Nanobody design against Aspergillus thioredoxin

The site on Aspergillus thioredoxin posed a problem of mixed chemistry. An exposed tryptophan and other nonpolar side chains lay between a cluster of carboxylates and a loop with open backbone groups, so a nanobody had to cover greasy surface while accommodating charge beside it. Every structure and binding outcome here was computed, and none was measured.

Target: MAYSLPLDITDRFLCVTSKSEFDTLIESSKVVIIFCTAEWCGPCKAMDPLFYEHAAEYKERSDSMKFVKVDTDDVPELAQELGIRSIPAFLVFENGEKVDSAANPAALKQLVDWAAGQLE

Starting nanobody: EVQLQASGGGLVQAGGSLRLSCAASGRTISRLTSAWFRQAPGKEREFVTAIASYRGRPSYTDSVKGRFTISRDNAKNTVYLEMNSLKPEDTAVYYCATWDFRYNPSSNMFIIKTYWGQGTQVTVSS

Computed backbone of the complex, before any changes:
């Protein structure tokens, strides 16, 4: 019955609430993995546990590899700038540049594995 | 399938006010995210403000905070931009846009369809 809760949603490194916050993040981090979601999006919420598991796996590398969420309805200016055509969507930025995207569990894992490889 | 008609632009002196309207047809906008963008001569189109589909939460670019207000009138199927304390820097063609989040059961995803209106010119003289 009882199980460990995912990362606390008050962890500010998991949620981006403005374009300026996002810009600062991608400038200061080697790799950023972005989960594009919305509060009302059931399919997006179904992906939460998997996203949090990946984030937890790389917690020790959080100075160079960030996992963040963006609500596309709440921060639409950022969603448009990122070219988001559907949700759930996952993007990876390396050194401030978007380099790949994913939309399902298997593709997300491949994206995360690739991103971790860039940290050497 | 959503058609947007922006209006209300014009010439106004610095410090003045204007109200832009974006009337929608073809579909109700009550559950669509709506936004205003602007494009000054020689510049890229930039975000001004949006009102979220869920809960109607507004957001604004820093340069217009406290001066501009976005609102939605569901009965008239219209989004408004009230512009106060206008500056010459606000001179631009203003465009309204909507985001329609459409569920696709085949992919189990929401697809984002964007609709743009024709622009309306706002000119602020010093």
């Amino acid at each position: 019955m009882a199980y460990s809760l995912p990362l606390d949603i008050t962890d500010r490194f998991l949620c981006v609430t403005s374009k300026s916050e996002f810009d600062t993040l991608i400038e200061s981090s080697k790799v950023v993995i972005i989960f594009c979601t919305a509060e009302w999006c059931g399919p997006c919420k179904a992906m939460d546990p998997l996203f949090y598991e990946h984030a937890a796996e790389y917690k020790e590398r959080s100075d160079s590899m960030k996992f963040v969420k963006v609500d596309t309805d709440d921060v639409p200016e950022l969603a448009q700038e990122l070219g988001i055509r559907s949700i759930p969507a996952f993007l990876v930025f390396e050194n401030g540049e978007k380099v790949d995207s994913a939309a399902n569990p298997a593709a997300l894992k491949q994206l995360v594995d690739w991103a971790a490889g860039q940290l050497e | 399938e959503v058609q947007l008609q922006a209006s209300g632009g014009g010439l106004v002196q610095a410090g003045g006010s204007l109200r832009l309207s974006c009337a929608a047809s073809g579909r109700t906008i009550s559950r669509l995210t709506s936004a205003w963008f602007r494009q000054a001569p020689g510049k890229e189109r930039e975000f001004v403000t949006a009102i979220a589909s869920y809960r109607g939460r507004p957001s604004y670019t820093d340069s217009v905070k406290g001066r501009f207000t976005i609102s939605r009138d569901n009965a008239k199927n219209t989004v408004y931009l009230e512009m106060n304390s206008l500056k010459p820097e606000d001179t631009a063609v203003y465009y309204c846009a909507t985001w329609d989040f459409r569920y696709n059961p085949s992919s189990n995803m929401f697809i984002i369809k964007t609709y743009w209106g024709q622009g309306t010119q706002v000119t602020v003289s010093s």

Residues are numbered sequentially along each chain, without an antibody scheme. In the starting model, CDR1 and CDR2 faced the target's acidic patch around Glu39, Asp73 and Asp74, while CDR3 covered its Trp40 and ran along its Ile84–Pro88 loop. Each step changed the binder and was compared with the parent, the best design up to then.

Step 1. Carrying Met109→Arg in CDR3, the binder was predicted to bind better than the parent. Methionine had rested against the target's Ser86, Ile87 and Pro88. Arginine kept the Pro88 contact and formed hydrogen bonds to Ser86 and to the backbone of Pro88 and Ala103, which may have suited this partly polar edge. The variant became the parent.

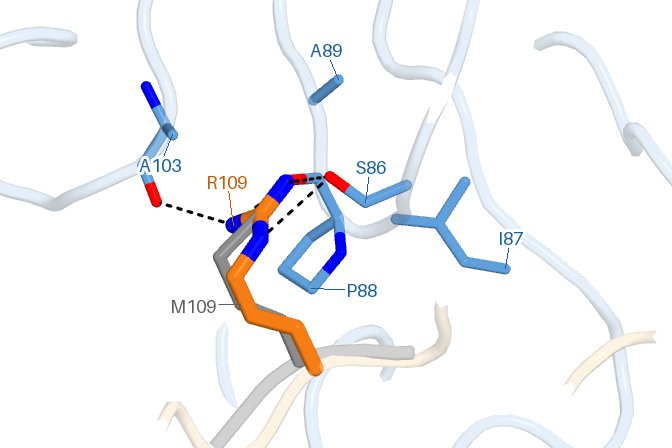
Met109→Arg near the target's Ser86, Pro88 and Ala103, with the old side chain gray, the new one orange and target residues blue. Here and below, any dashes link polar atoms that lie close in one sampled model; a bond that most other predictions lack is treated as absent in the text.

Step 2. With Phe101→Glu in CDR3, the modelled association deteriorated sharply. The ring had sat among the target's Trp40, Thr72, Asp73 and Ile87, whereas the variant could not be placed reliably. A carboxylate was probably ill suited to nonpolar surroundings next to an aspartate. Phenylalanine stayed.

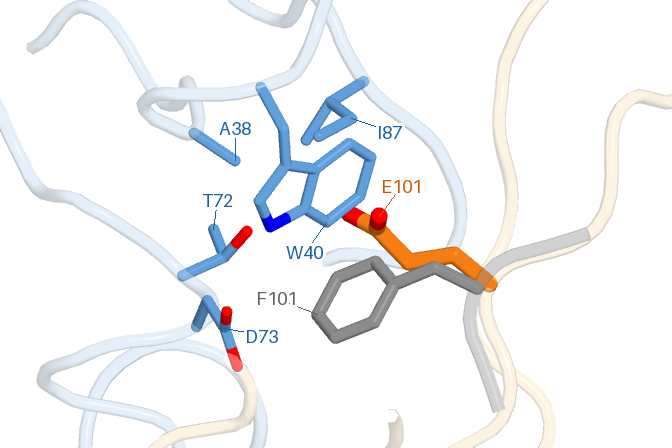
Phe101→Glu, laid onto the parent's pose, with the target's Trp40, Thr72, Asp73 and Ile87.

Step 3. With Phe101→Trp, predicted affinity stayed about where it was. The indole still touched the target's Trp40 and Ile87, but exchanged Thr72 and Asp73 for Arg85 and Ser86. The binder's Ala52 lost contact with target Asp73, and its Ile112 with target Ile84. A larger aromatic apparently fitted, with gains and losses cancelling, and the parent was kept.

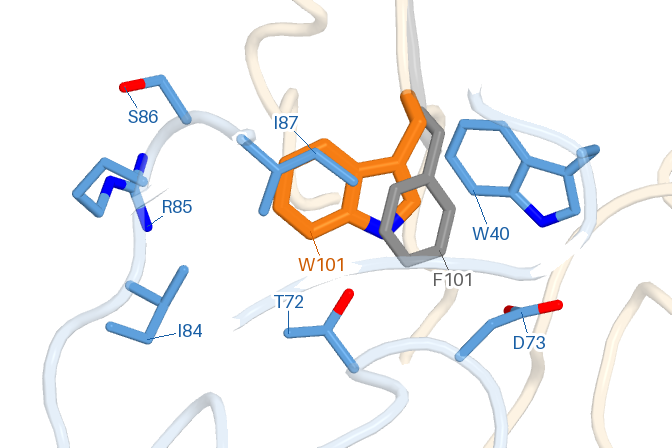
Phe101→Trp among the target's Trp40, Arg85, Ser86 and Ile87.

Step 4. Carrying Arg109→Val, the binder was essentially unchanged in predicted binding. Valine gave up arginine's hydrogen bonds and lay against the target's Ser86, Ile87 and Pro88, as methionine had. Those bonds therefore seemed dispensable, and the contacts did not explain why valine matched arginine when methionine had not. Arginine was retained.

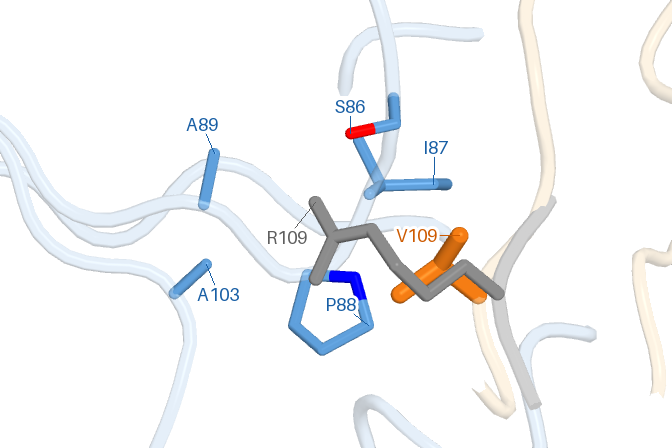
Arg109→Val beside the target's Ser86, Ile87, Pro88 and Ala103.

Step 5. With Phe110→Asn in CDR3, association appeared far weaker in the model. Phenylalanine had covered the target's Trp40, Cys41, Pro43 and Ile87. Asparagine kept the backbone hydrogen bond with Ile87 and still touched it and Trp40, but no longer reached Cys41 or Pro43. New contacts elsewhere, including binder Tyr103 against target Pro43, did not compensate, suggesting that this patch needed a broad nonpolar face. The change was dropped.

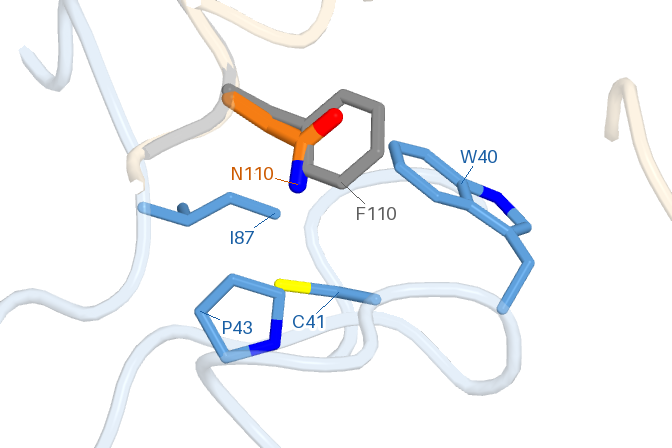
Phe110→Asn with the target's Trp40, Cys41, Pro43 and Ile87.

Step 6. With Ser59→Glu in CDR2, predicted affinity fell steeply. Serine had only grazed the target's Asp74 and Glu77, and glutamate made similarly faint contact with Thr17 and Asp74. Little direct contact was lost, so repulsion from the acidic patch was the likelier cause. Serine stayed.

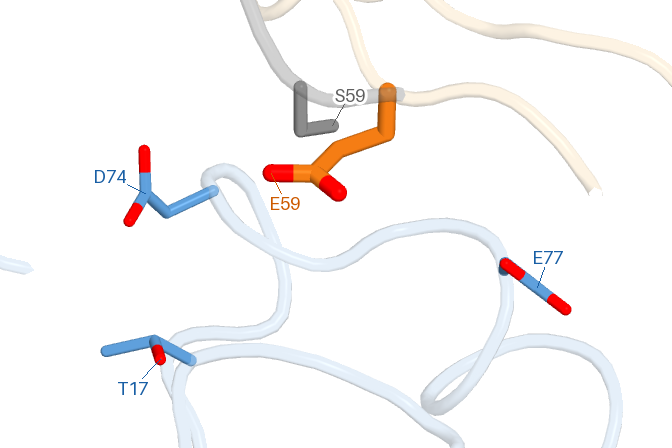
Ser59→Glu near the target's Thr17, Asp74 and Glu77.

Step 7. Carrying Trp99→Ile in CDR3, the binder was expected to bind about as well as the parent. Tryptophan had leaned on the target's Pro76 and Gln80, while isoleucine merely brushed Pro76. The ring's contact with this helix evidently added little, although removing it brought no advantage and the parent stood.

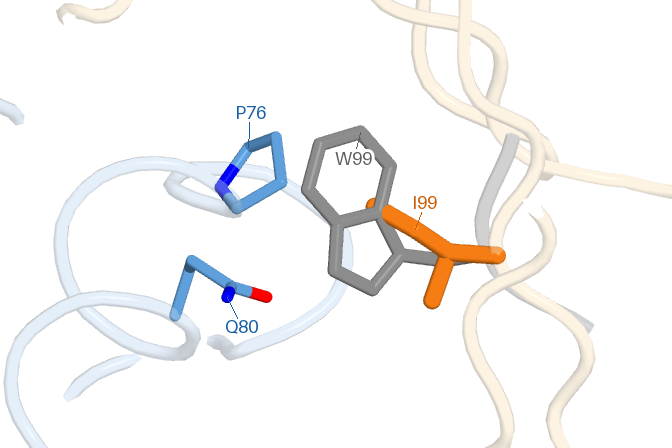
Trp99→Ile facing the target's Pro76 and Gln80.

Step 8. With Phe101→Leu, the computed association worsened greatly. Leucine kept contact with the target's Trp40 but lost Thr72, Asp73 and Ile87. Since tryptophan had been tolerated, hydrophobicity alone seemed insufficient, and the position probably needed a ring long enough to span from Trp40 to Ile87. Leucine was not adopted.

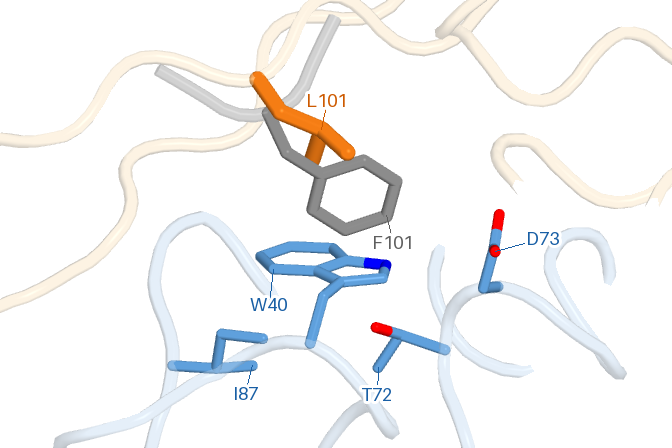
Phe101→Leu with the target's Trp40, Thr72, Asp73 and Ile87.

Step 9. With Arg55→Tyr in CDR2, predicted affinity fell. Both side chains lay against the target's Glu39, but only arginine formed a salt bridge with it. The charge pairing was probably what made this contact useful, and arginine stayed.

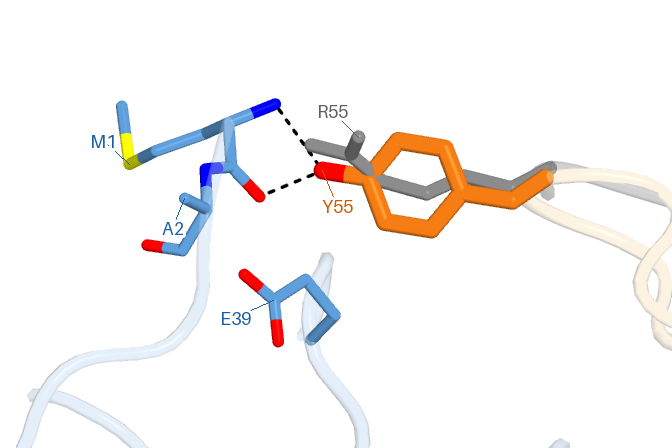
Arg55→Tyr near the target's Glu39, Met1 and Ala2.

Step 10. Carrying Tyr103→Ile in CDR3, the binder was impaired in predicted binding. Either residue made only glancing contact with the target's Pro43, so the interface offered no explanation. Tyrosine may have helped shape the binder's own loop, and it was kept.

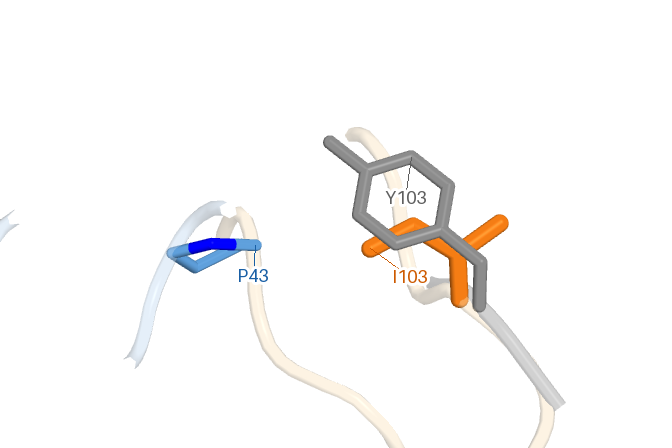
Tyr103→Ile beside the target's Pro43.

Step 11. With Thr33→Asn in CDR1, the modelled association weakened. Threonine had combined a hydrogen bond to the target's Asp73 with contact against Pro76, and asparagine kept only the bond. The binder's Ser59 gained a hydrogen bond to target Glu77, but its Ala52 lost touch with Asp73. Threonine's compact mix of hydroxyl and methyl seemed the better fit, and it remained.

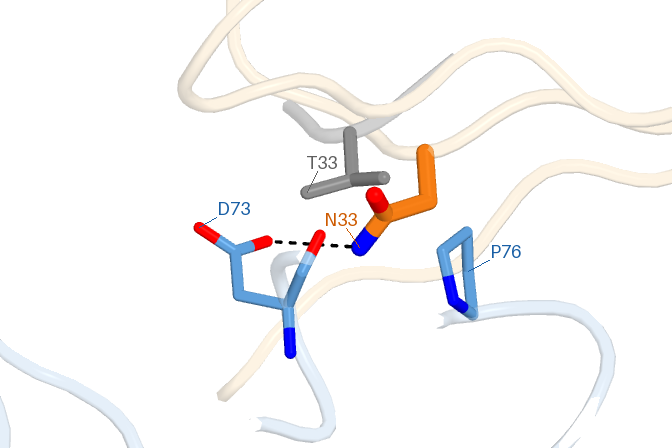
Thr33→Asn with the target's Asp73 and Pro76.

Step 12. With Thr33→Lys, expected affinity fell. Lysine touched the target's Pro76 but bonded to the backbone of Asp74 instead of to Asp73. In the binder's CDR2, Ala52 lost its contact and Ser53 its backbone hydrogen bond with target Asp73, while Tyr54 lost target Glu39. Despite its complementary charge, the long side chain probably crowded the neighbouring loop. The parent was kept.

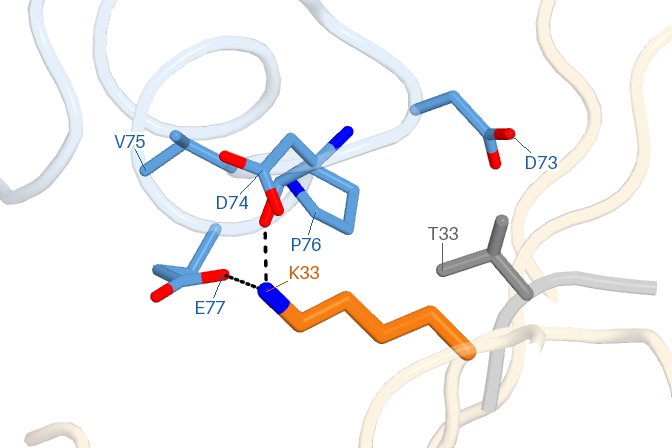
Thr33→Lys near the target's Asp73, Asp74 and Pro76.

Step 13. Carrying both Pro58→Thr in CDR2 and Ile111→Glu in CDR3, the binder improved in predicted binding. Position 58 had no consistent target contact before or after, and position 111 only skimmed the target's Arg85 and Ser86 in either form. Attraction toward Arg85 or a freer CDR2 backbone was conceivable, but the contacts did not account for the gain, and neither change was tested alone. Both were carried forward.

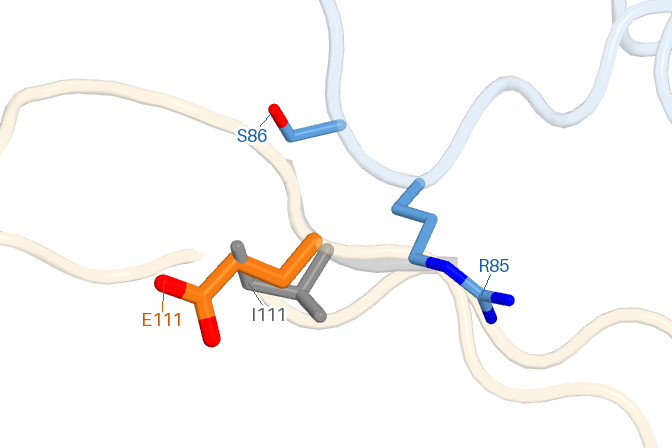
Ile111→Glu beside the target's Arg85 and Ser86.

Step 14. With Ser53→Glu in CDR2, the predicted association deteriorated severely. Serine had hydrogen-bonded to the target's Asp73 through both side chain and backbone, and the variant yielded no trustworthy binding geometry. Replacing a donor with a like charge beside that aspartate was the probable cause. The change was discarded.

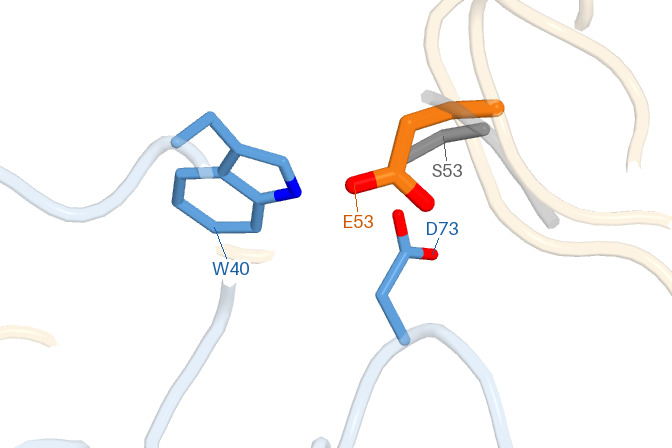
Ser53→Glu, laid onto the parent's pose, with the target's Trp40 and Asp73.

Step 15. With Ser53→Lys, predicted affinity rose. Lysine gave up the side-chain hydrogen bond to the target's Asp73, kept the backbone one and lay against Trp40. The binder's Thr33 gained packing against Asp73 as its Phe101 lost it. Lysine's methylenes could cover the indole, and its charge plausibly suited the acidic surroundings, although no salt bridge appeared. This variant became the parent.

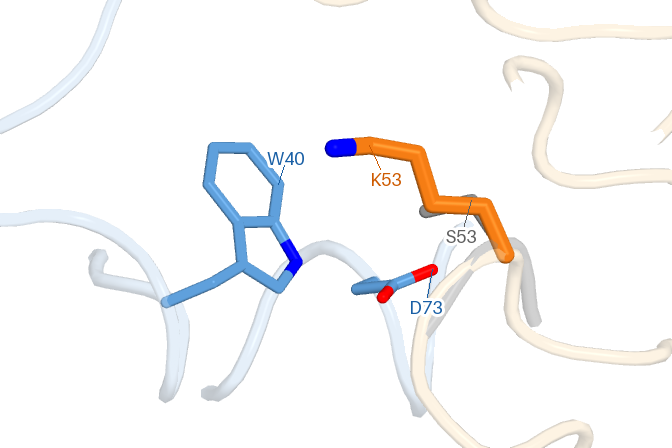
Ser53→Lys with the target's Trp40 and Asp73.

Step 16. Carrying Phe101→Tyr, the binder was heavily impaired in predicted binding. The ring still met the target's Trp40 and Ile87, and tyrosine added hydrogen bonds to Thr72 and to the backbone of Thr72 and Asp73. Contacts shifted elsewhere, with losses including the salt bridge from binder Arg57 to target Glu39 and the packing of binder Phe37 against target Glu77. Burying the hydroxyl may have cost more than its bonds returned, or nudged the binder out of position. Phenylalanine stayed.

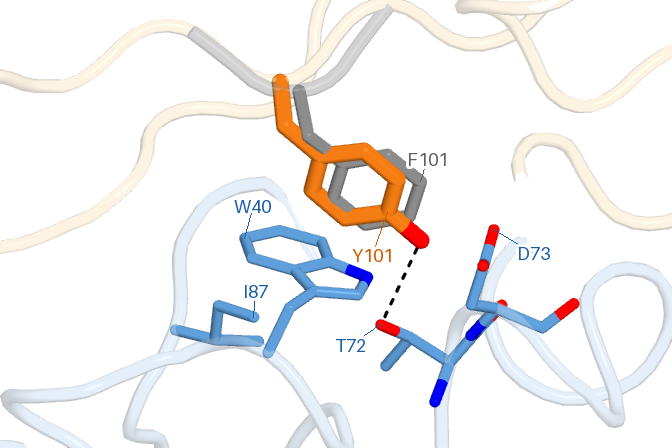
Phe101→Tyr among the target's Trp40, Thr72, Asp73 and Ile87.

The best design overall came from step 15 and carried Ser53→Lys, Pro58→Thr, Met109→Arg and Ile111→Glu. It had a confidently modelled interface and was predicted to bind far better than the starting nanobody.

Final nanobody: EVQLQASGGGLVQAGGSLRLSCAASGRTISRLTSAWFRQAPGKEREFVTAIAKYRGRTSYTDSVKGRFTISRDNAKNTVYLEMNSLKPEDTAVYYCATWDFRYNPSSNRFEIKTYWGQGTQVTVSS

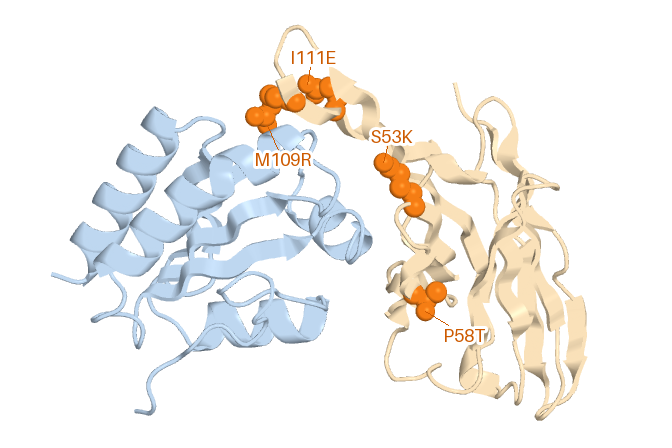
The final complex, with the target pale blue, the binder pale orange and side chains that differ from the start as orange spheres.

The predictions favored an aromatic core in the binder, with Phe101 and Phe110 covering the target's Trp40 and Ile87. Tryptophan could substitute at 101, but leucine, glutamate and tyrosine there, and asparagine at 110, were costly. Backbone hydrogen bonds from binder Phe110 and Ile112 to target Ile87 and Arg85 ran alongside this core. Binder positions 99 and 109 were more forgiving, accepting isoleucine and valine respectively, while Tyr103 was worth keeping despite its scant contact. Thr58 and Glu111 were supported only as a pair.

Toward the target's acidic patch, the models favored positive charge where there was room for it: binder Lys53 over target Trp40, and binder Arg55 paired with target Glu39. Binder position 33 did best as a compact threonine serving both Asp73 and Pro76 of the target. The predictions argued against glutamate at binder positions 53 and 59, against longer side chains at 33, and against treating extra hydrogen bonds as sufficient reason for a change.